The target is a DUF2524 family protein from Bacillales, possibly a single domain of it: MDFKIINERQIILQLAMQEAYKKRDECQRDFDDLDNKISIMTADGCSLPDKDKVVESMLYLKECRDGWQETIDHIRQWQDELKS

The starting design is a 93-residue minibinder: MSPRERRRRMIERIVRRIIRKALKVLRGGGSSSETVDTVARELSKVTRRERREIMQILPFMFREISDEDERFVLFIILVVLVAIEFAEEAEEN

Backbone model:
């Protein structure tokens, strides 16, 4: 494989990985914020339907976070393959 | 199908259209630069809201797509989305 092509792909993968880390951390932060909100709602005696909406959002954020982690893992794997 | 699921599938169709156009360039002997330019042109045709929605579904599409060229195009889409958003923020300031 041409060295110039390998270098261009490595640059793109490096930039994509930096953004994937940022997005994963954003999802985790948003998840943690809603987890704290659930604790407050529980202490205040909020209804189950209102808490269920927040829990649904937390599940979505967990899926997003896990998806970005899988993306990071794929980028790392491909970077390793390009070096070999 | 719920309205959320219909919107997500619409956004997925946009991404798949962009992938098809970029693959023609990549597999037709185009450079990575030419492939990036193709993706940038296609992403400029959609709204800023649609670009944000594309960003949100990318991790799920990486899960669905196993072809290496298609995965590479998805990484290009991610990088170009960031570049476009950065440029738009600079113009607003």
């Amino acid at each position: 494989m041409d060295f110039k092509i390998i270098n261009e792909r490595q640059i793109i993968l490096q930039l994509a990985m930096q953004e994937a880390y940022k997005k994963r951390d954003e999802c985790q932060r948003d998840f943690d914020d809603l987890d704290n909100k659930i604790s407050i709602m529980t202490a205040d005696g909020c209804s189950l339907p209102d808490k269920d909406k927040v829990v649904e959002s937390m599940l979505y954020l967990k899926e997003c976070r896990d998806g970005w982690q899988e993306t990071i893992d794929h980028i790392r794997q491909w970077q390793d393959e390009l070096k070999s | 199908m719920s309205p959320r699921e219909r919107r997500r599938r619409m956004i997925e169709r946009i991404v798949r259209r962009i992938i098809r156009k970029a693959l023609k360039v990549l597999r037709g002997g185009g450079s990575s630069s030419e492939t990036v330019d193709t993706v940038a042109r296609e992403l400029s045709k959609v709204t800023r809201r649609e670009r944000r929605e594309i960003m949100q579904i990318l991790p799920f599409m990486f899960r669905e797509i196993s072809d290496e060229d298609e995965r590479f195009v998805l990484f290009i889409i991610l990088v170009v989305l960031v570049a476009i958003e950065f440029a738009e923020e600079a113009e607003e300031n």

The site lies on two helical stretches of the target, from Glu8 to Lys23 and from Tyr60 to Glu81. It mixes nonpolar residues, such as Ile12, Ala16, Trp68 and Trp78, with charged ones, such as Glu19 and Glu70. The binder meets it mainly through helices 3 and 4, with a small contact from helix 2.

Each round makes one mutation in the parent, the best binder so far. All structures and effects on binding here come from computation rather than measurement.

## Round 1: Pro59→Tyr

Q: What does Pro59→Tyr do in binder helix 3?

A: It is expected to reduce affinity. Pro59 rests against target Gly67 and Trp68, whereas the tyrosine variant cannot be placed reliably. Glycine lets a partner approach closely, so there may be too little room here for a large ring.

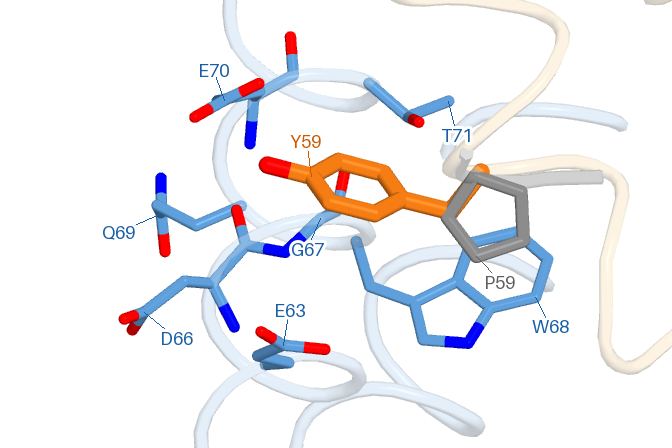
Pro59→Tyr laid onto the parent's pose, with the old side chain gray, the new one orange, and target residues, including Gly67 and Trp68, blue. In every panel, a dashed line is a polar contact in that particular model; the text follows the consensus of the predictions, so the two can differ.

## Round 2: Ser32→Val

Q: How does Ser32→Val fare in binder helix 2?

A: This mutation is expected to enhance affinity greatly, and the variant becomes the parent. Both residues lie against target Glu8, so no new partner explains the gain. Valine's branched side chain may cover the carbon stem of that glutamate more fully than little serine can.

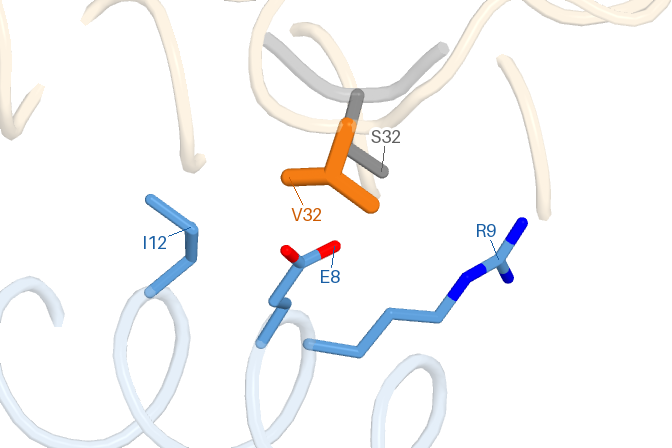
Ser32→Val beside target Glu8, Arg9 and Ile12.

## Round 3: Val32→His

Q: What follows from Val32→His at the same position?

A: A large reduction in affinity is expected, so valine stays. Its contact with target Glu8 gives way to an uncertain binding arrangement. Histidine's rigid ring is plausibly too bulky, or the wrong shape, for this spot.

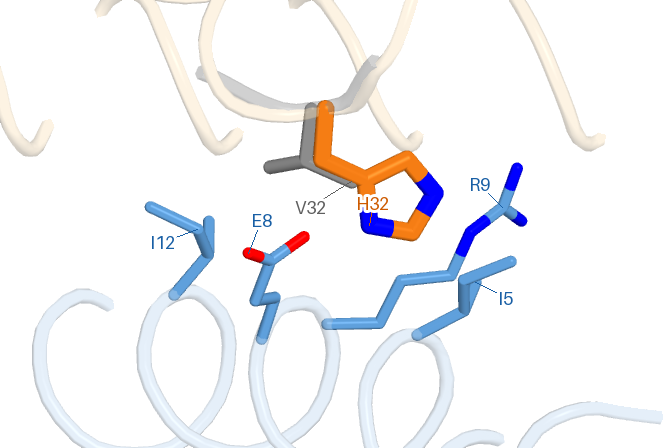
Val32→His laid onto the parent's pose near target Ile5, Glu8, Arg9 and Ile12.

## Round 4: Arg71→Gln

Q: What happens when Arg71→Gln removes a charge from binder helix 4?

A: The change is expected to enhance affinity and is carried forward. Arginine only grazes target His74 and Trp78, while glutamine lies against His74 and hydrogen-bonds to it. Binder Glu68 also gains contact with target Trp78. The shorter, neutral amide seems to let this part of the helix settle more snugly.

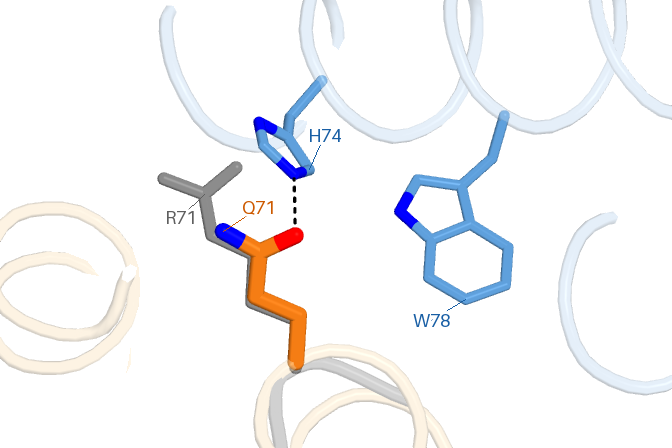
Arg71→Gln beside target His74 and Trp78.

## Round 5: Phe72→Val

Q: How does the binder respond to Phe72→Val in helix 4?

A: Predicted affinity drops sharply, and the parent stands. Phe72 spans target Arg9, Ile12 and Trp78, touching both helical stretches, but with valine no dependable binding mode emerges. Although still nonpolar, valine probably lacks the reach and broad face of the ring.

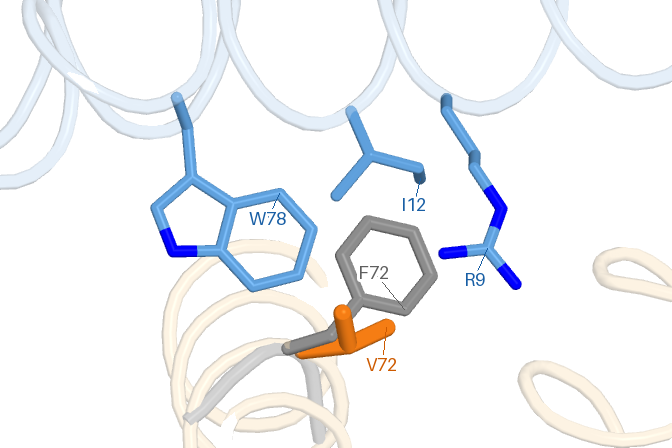
Phe72→Val laid onto the parent's pose among target Arg9, Ile12 and Trp78.

## Round 6: Phe86→Glu

Q: What about Phe86→Glu, farther along binder helix 4?

A: Affinity is expected to stay about the same, and the mutation is not kept. Phe86 has no lasting contact with the target, so there is little packing to lose. The new glutamate approaches target Glu19, but the like charges appear tolerable, perhaps because water screens them at the edge of the site.

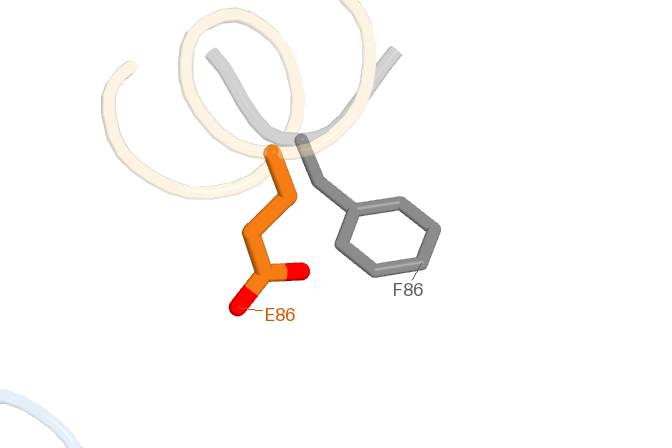
Phe86→Glu, with no target residue near enough to be drawn.

## Round 7: Arg63→Leu

Q: What is the effect of Arg63→Leu in binder helix 3?

A: It is expected to reduce affinity greatly, so arginine stays. Arg63 forms a salt bridge with target Glu70. Leucine still touches that glutamate but cannot pair with its charge, which suggests that the value of this contact is largely electrostatic.

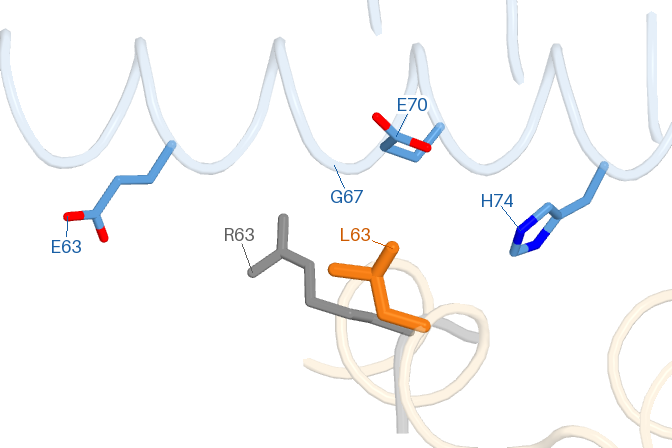
Arg63→Leu near target Glu63, Gly67, Glu70 and His74.

## Round 8: Val82→Gly

Q: What happens when Val82→Gly removes a side chain from binder helix 4?

A: Enhanced affinity is expected, and this variant becomes the parent. Valine presses against target Glu19, which glycine hardly reaches, and binder Glu85 now gains a salt bridge with target Lys23. Glycine usually costs a helix some stability, but here the loss of bulk may uncrowd the target's glutamate and let the nearby charges meet.

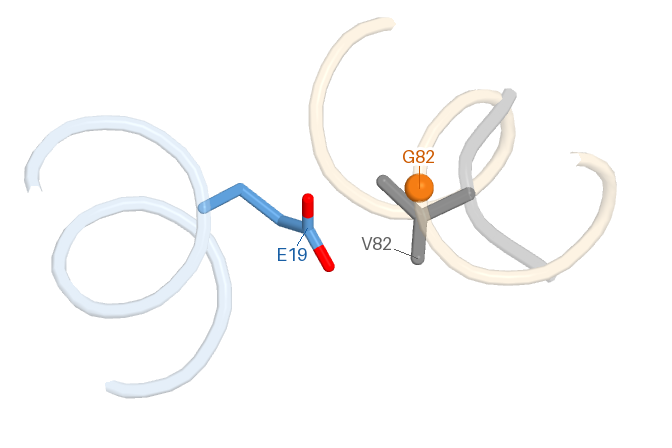
Val82→Gly beside target Glu19.

## Round 9: Leu78→Val

Q: How does Leu78→Val play out in binder helix 4?

A: Predicted affinity is essentially unchanged, and leucine remains. Leu78 contacts target Ala16, Glu19 and Trp68, and valine keeps the latter two. Binder Gln71 loses its hydrogen bond, binder Phe75 leaves target Ala16, and binder Glu85 nears the like charges of target Glu19 and Glu26. The remaining packing apparently suffices despite these shifts.

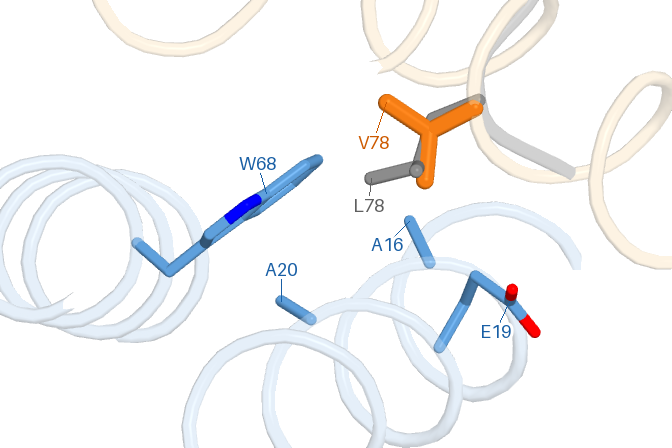
Leu78→Val among target Ala16, Glu19, Ala20 and Trp68.

## Round 10: Phe75→Gly

Q: What comes of Phe75→Gly in binder helix 4?

A: Affinity is expected to fall steeply, so the parent is retained. The ring nestles among target Leu13, Ala16, His74, Ile75 and Trp78, whereas glycine merely brushes target Ile12 and Ala16. Other contacts rearrange: binder Asp69 gains a salt bridge with target Arg9, for example, while binder Gln71 loses its hydrogen bond. The gains seem unable to offset a hollow in the nonpolar centre of the interface.

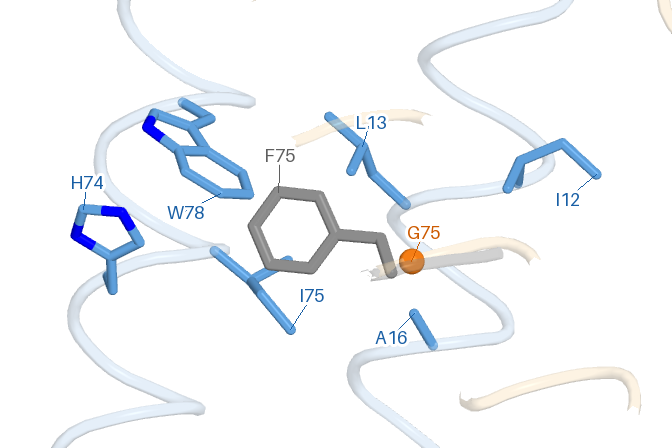
Phe75→Gly among target Ile12, Leu13, Ala16, His74, Ile75 and Trp78.

## Round 11: Val36→Met

Q: What does the longer side chain of Val36→Met do in binder helix 2?

A: No appreciable change in affinity is expected, and valine stays. Methionine lies against target Ile12, which valine only skims, while binder Phe60 loses contact with target Glu63. Other binder residues already cover that isoleucine, so further packing may add little.

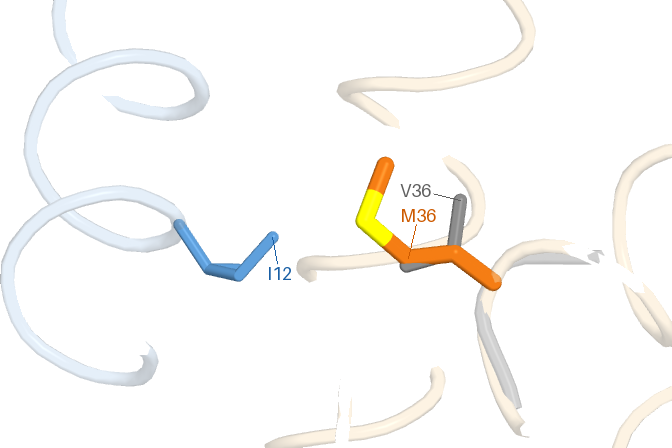
Val36→Met beside target Ile12.

## Round 12: Glu68→Asn

Q: How does Glu68→Asn, in binder helix 4, compare with the parent?

A: The two are predicted to bind about equally well, so the parent continues. Asparagine keeps the contact with target Trp78 and removes a negative charge near target Glu81. Meanwhile, binder Glu85 approaches target Glu19, and binder Phe60 leaves target Glu63. Either the original repulsion is weak or these changes cancel.

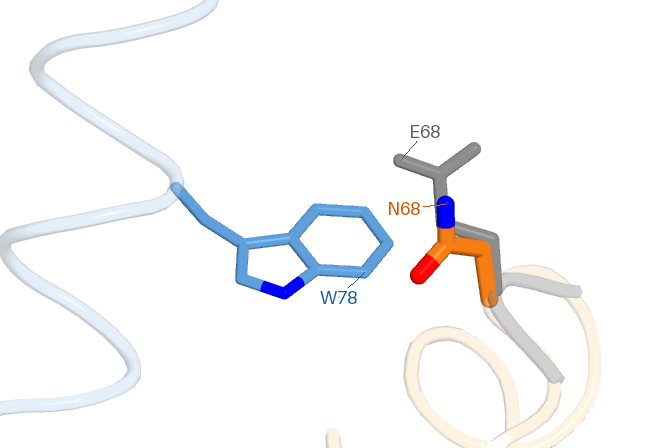
Glu68→Asn beside target Trp78.

## Round 13: Gly82→Tyr

Q: What happens when Gly82→Tyr adds a ring to binder helix 4?

A: The mutation is expected to reduce affinity, and glycine is kept. Tyrosine leans on target Glu19 and hydrogen-bonds to target Lys22. However, binder Phe75 loses target Ala16, and binder Glu85 loses its salt bridge to target Lys23. As with valine here, bulk seems to buy local contact at the expense of the surrounding fit.

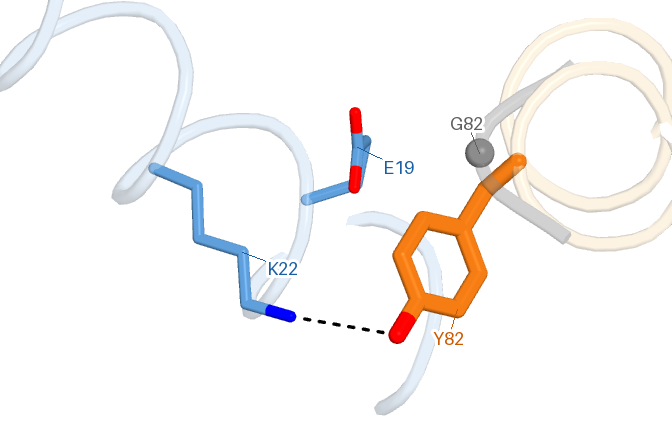
Gly82→Tyr beside target Glu19 and Lys22.

## Round 14: Val32→Asn

Q: What follows when Val32→Asn puts an amide in binder helix 2?

A: Expected affinity holds roughly level, and valine remains. In this parent, Val32 touches target Glu8 and Ile12, while asparagine touches and hydrogen-bonds to Glu8 alone. Some contacts elsewhere lapse, including binder Gln71's hydrogen bond. Since a polar residue can match valine, size may matter more here than hydrophobicity.

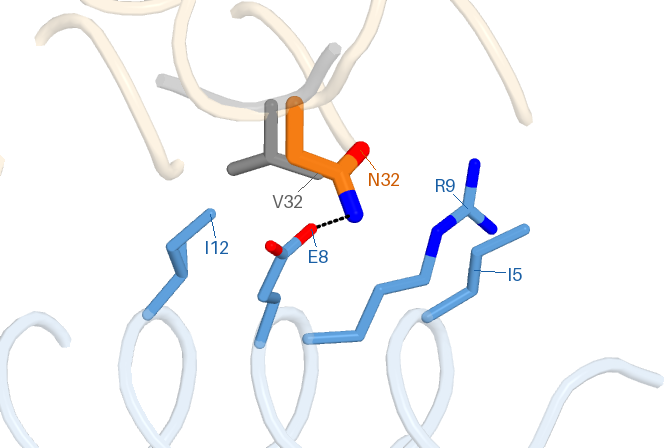
Val32→Asn near target Ile5, Glu8, Arg9 and Ile12.

## Round 15: Phe72→Thr

Q: How does Phe72→Thr fare in binder helix 4?

A: Reduced affinity is expected, so phenylalanine stays. Threonine gives up the ring's contacts with target Arg9 and Ile12 and scarcely reaches target Trp78, although binder Gln71 now rests on that tryptophan. Like valine, threonine is probably too short to bridge this patch.

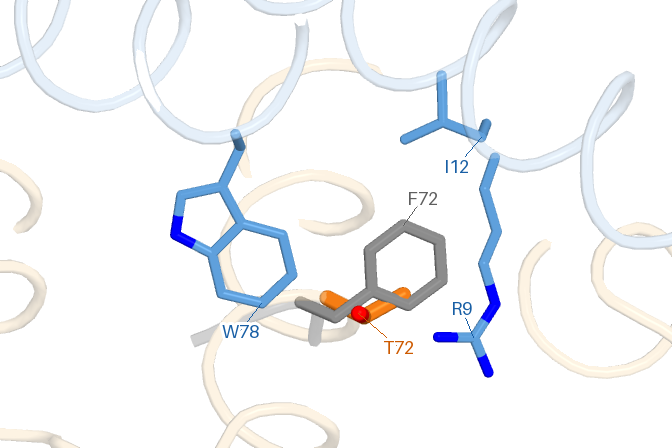
Phe72→Thr among target Arg9, Ile12 and Trp78.

## Round 16: Glu85→Arg

Q: What does the charge reversal Glu85→Arg do in binder helix 4?

A: It is expected to leave affinity much as it is, and is not adopted. Glutamate pairs with target Lys23, whereas arginine sits near that lysine's like charge and pairs with target Glu26. With both charges on offer at this edge, one salt bridge can apparently replace the other.

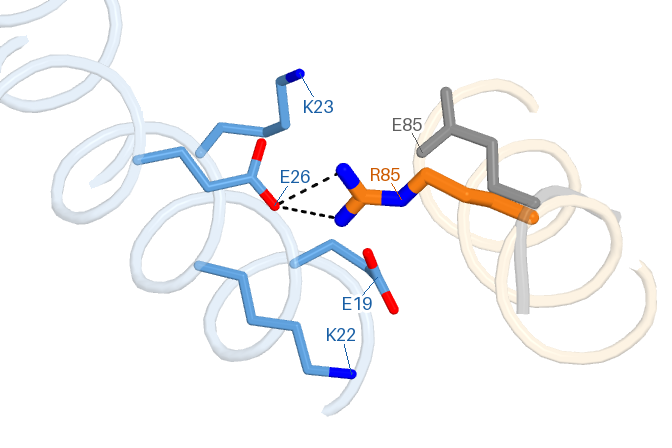
Glu85→Arg near target Glu19, Lys22, Lys23 and Glu26.

## Round 17: Val32→Leu

Q: What is the result of Val32→Leu in binder helix 2?

A: Similar affinity is predicted, and the parent keeps valine. Leucine meets the same target residues, Glu8 and Ile12. The position appears to accept a range of medium-sized side chains, with no reward for the extra carbon.

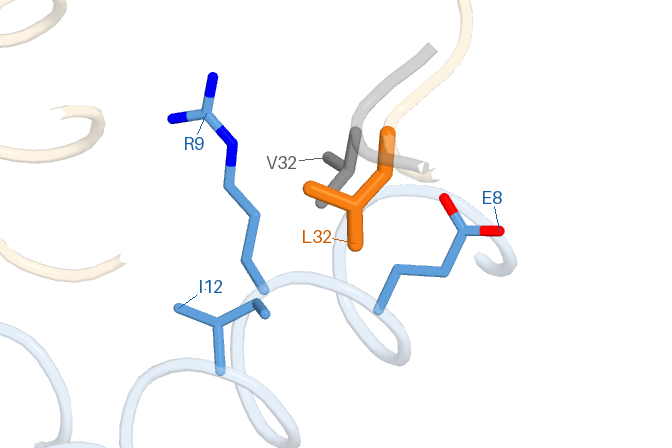
Val32→Leu beside target Glu8, Arg9 and Ile12.

## Round 18: Leu78→Tyr

Q: How does the binder respond to Leu78→Tyr in helix 4?

A: This is expected to reduce affinity substantially, so leucine stays. Tyrosine keeps contact with target Trp68 but trades target Ala16 and Glu19 for Thr71. Valine also loses the alanine contact without a predicted penalty, so the likelier cause is a long, polar-tipped ring that cannot fit leucine's space.

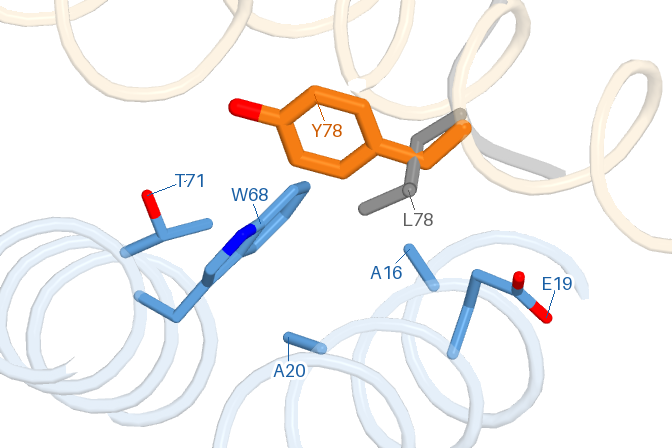
Leu78→Tyr among target Ala16, Glu19, Ala20, Trp68 and Thr71.

## Round 19: Phe72→Arg

Q: What happens with Phe72→Arg in binder helix 4?

A: A large loss of affinity is expected, and the parent stands. In place of the ring's packing against target Arg9, Ile12 and Trp78, there is no well-defined complex. Arginine has length, but its charge may be unwelcome beside target Arg9. Together with valine and threonine, it suggests that this position needs both size and nonpolar surface.

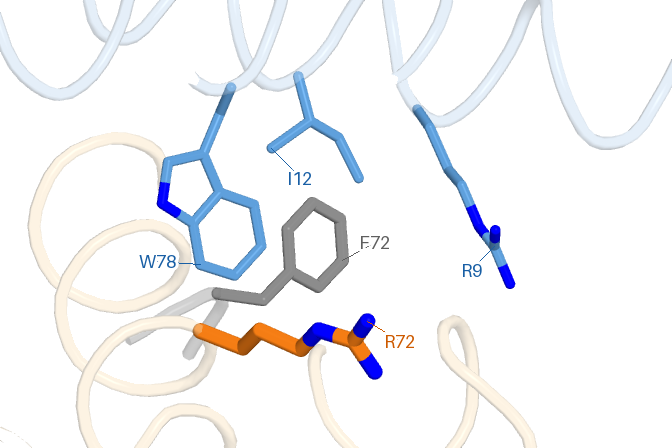
Phe72→Arg laid onto the parent's pose among target Arg9, Ile12 and Trp78.

## What the target wants

The best design carries Ser32→Val, Arg71→Gln and Val82→Gly, which together are expected to enhance affinity greatly over the start: MSPRERRRRMIERIVRRIIRKALKVLRGGGSVSETVDTVARELSKVTRRERREIMQILPFMFREISDEDEQFVLFIILVVLGAIEFAEEAEEN

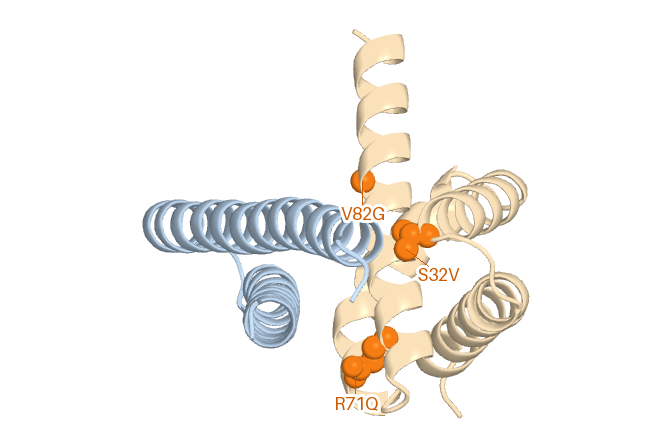
The whole final complex, with the target pale blue, the binder pale orange and the side chains that differ from the start as orange spheres.

The predictions favor a nonpolar core on binder helix 4. Phe72 and Phe75 lay broad rings across the target's two helical stretches, both reaching target Trp78, while leucine or valine at binder position 78 meets target Trp68. On binder helix 3, they favor positive Arg63 opposite target Glu70, and compact proline over tyrosine at position 59.

Around this core, the preferred binder has a medium-sized residue at 32 (valine, leucine or asparagine), glutamine rather than arginine at 71 facing target His74, and glycine at 82 beside target Glu19. Binder positions 36, 68, 85 and 86 tolerate the one substitution tried at each.

The predictions argue against giving up either core ring, replacing the charge at binder position 63 with a nonpolar side chain, or adding aromatic bulk at 32, 59, 78 or 82. An added contact is no guarantee of higher predicted affinity, so each side chain is best judged together with its effect on the neighbouring contacts.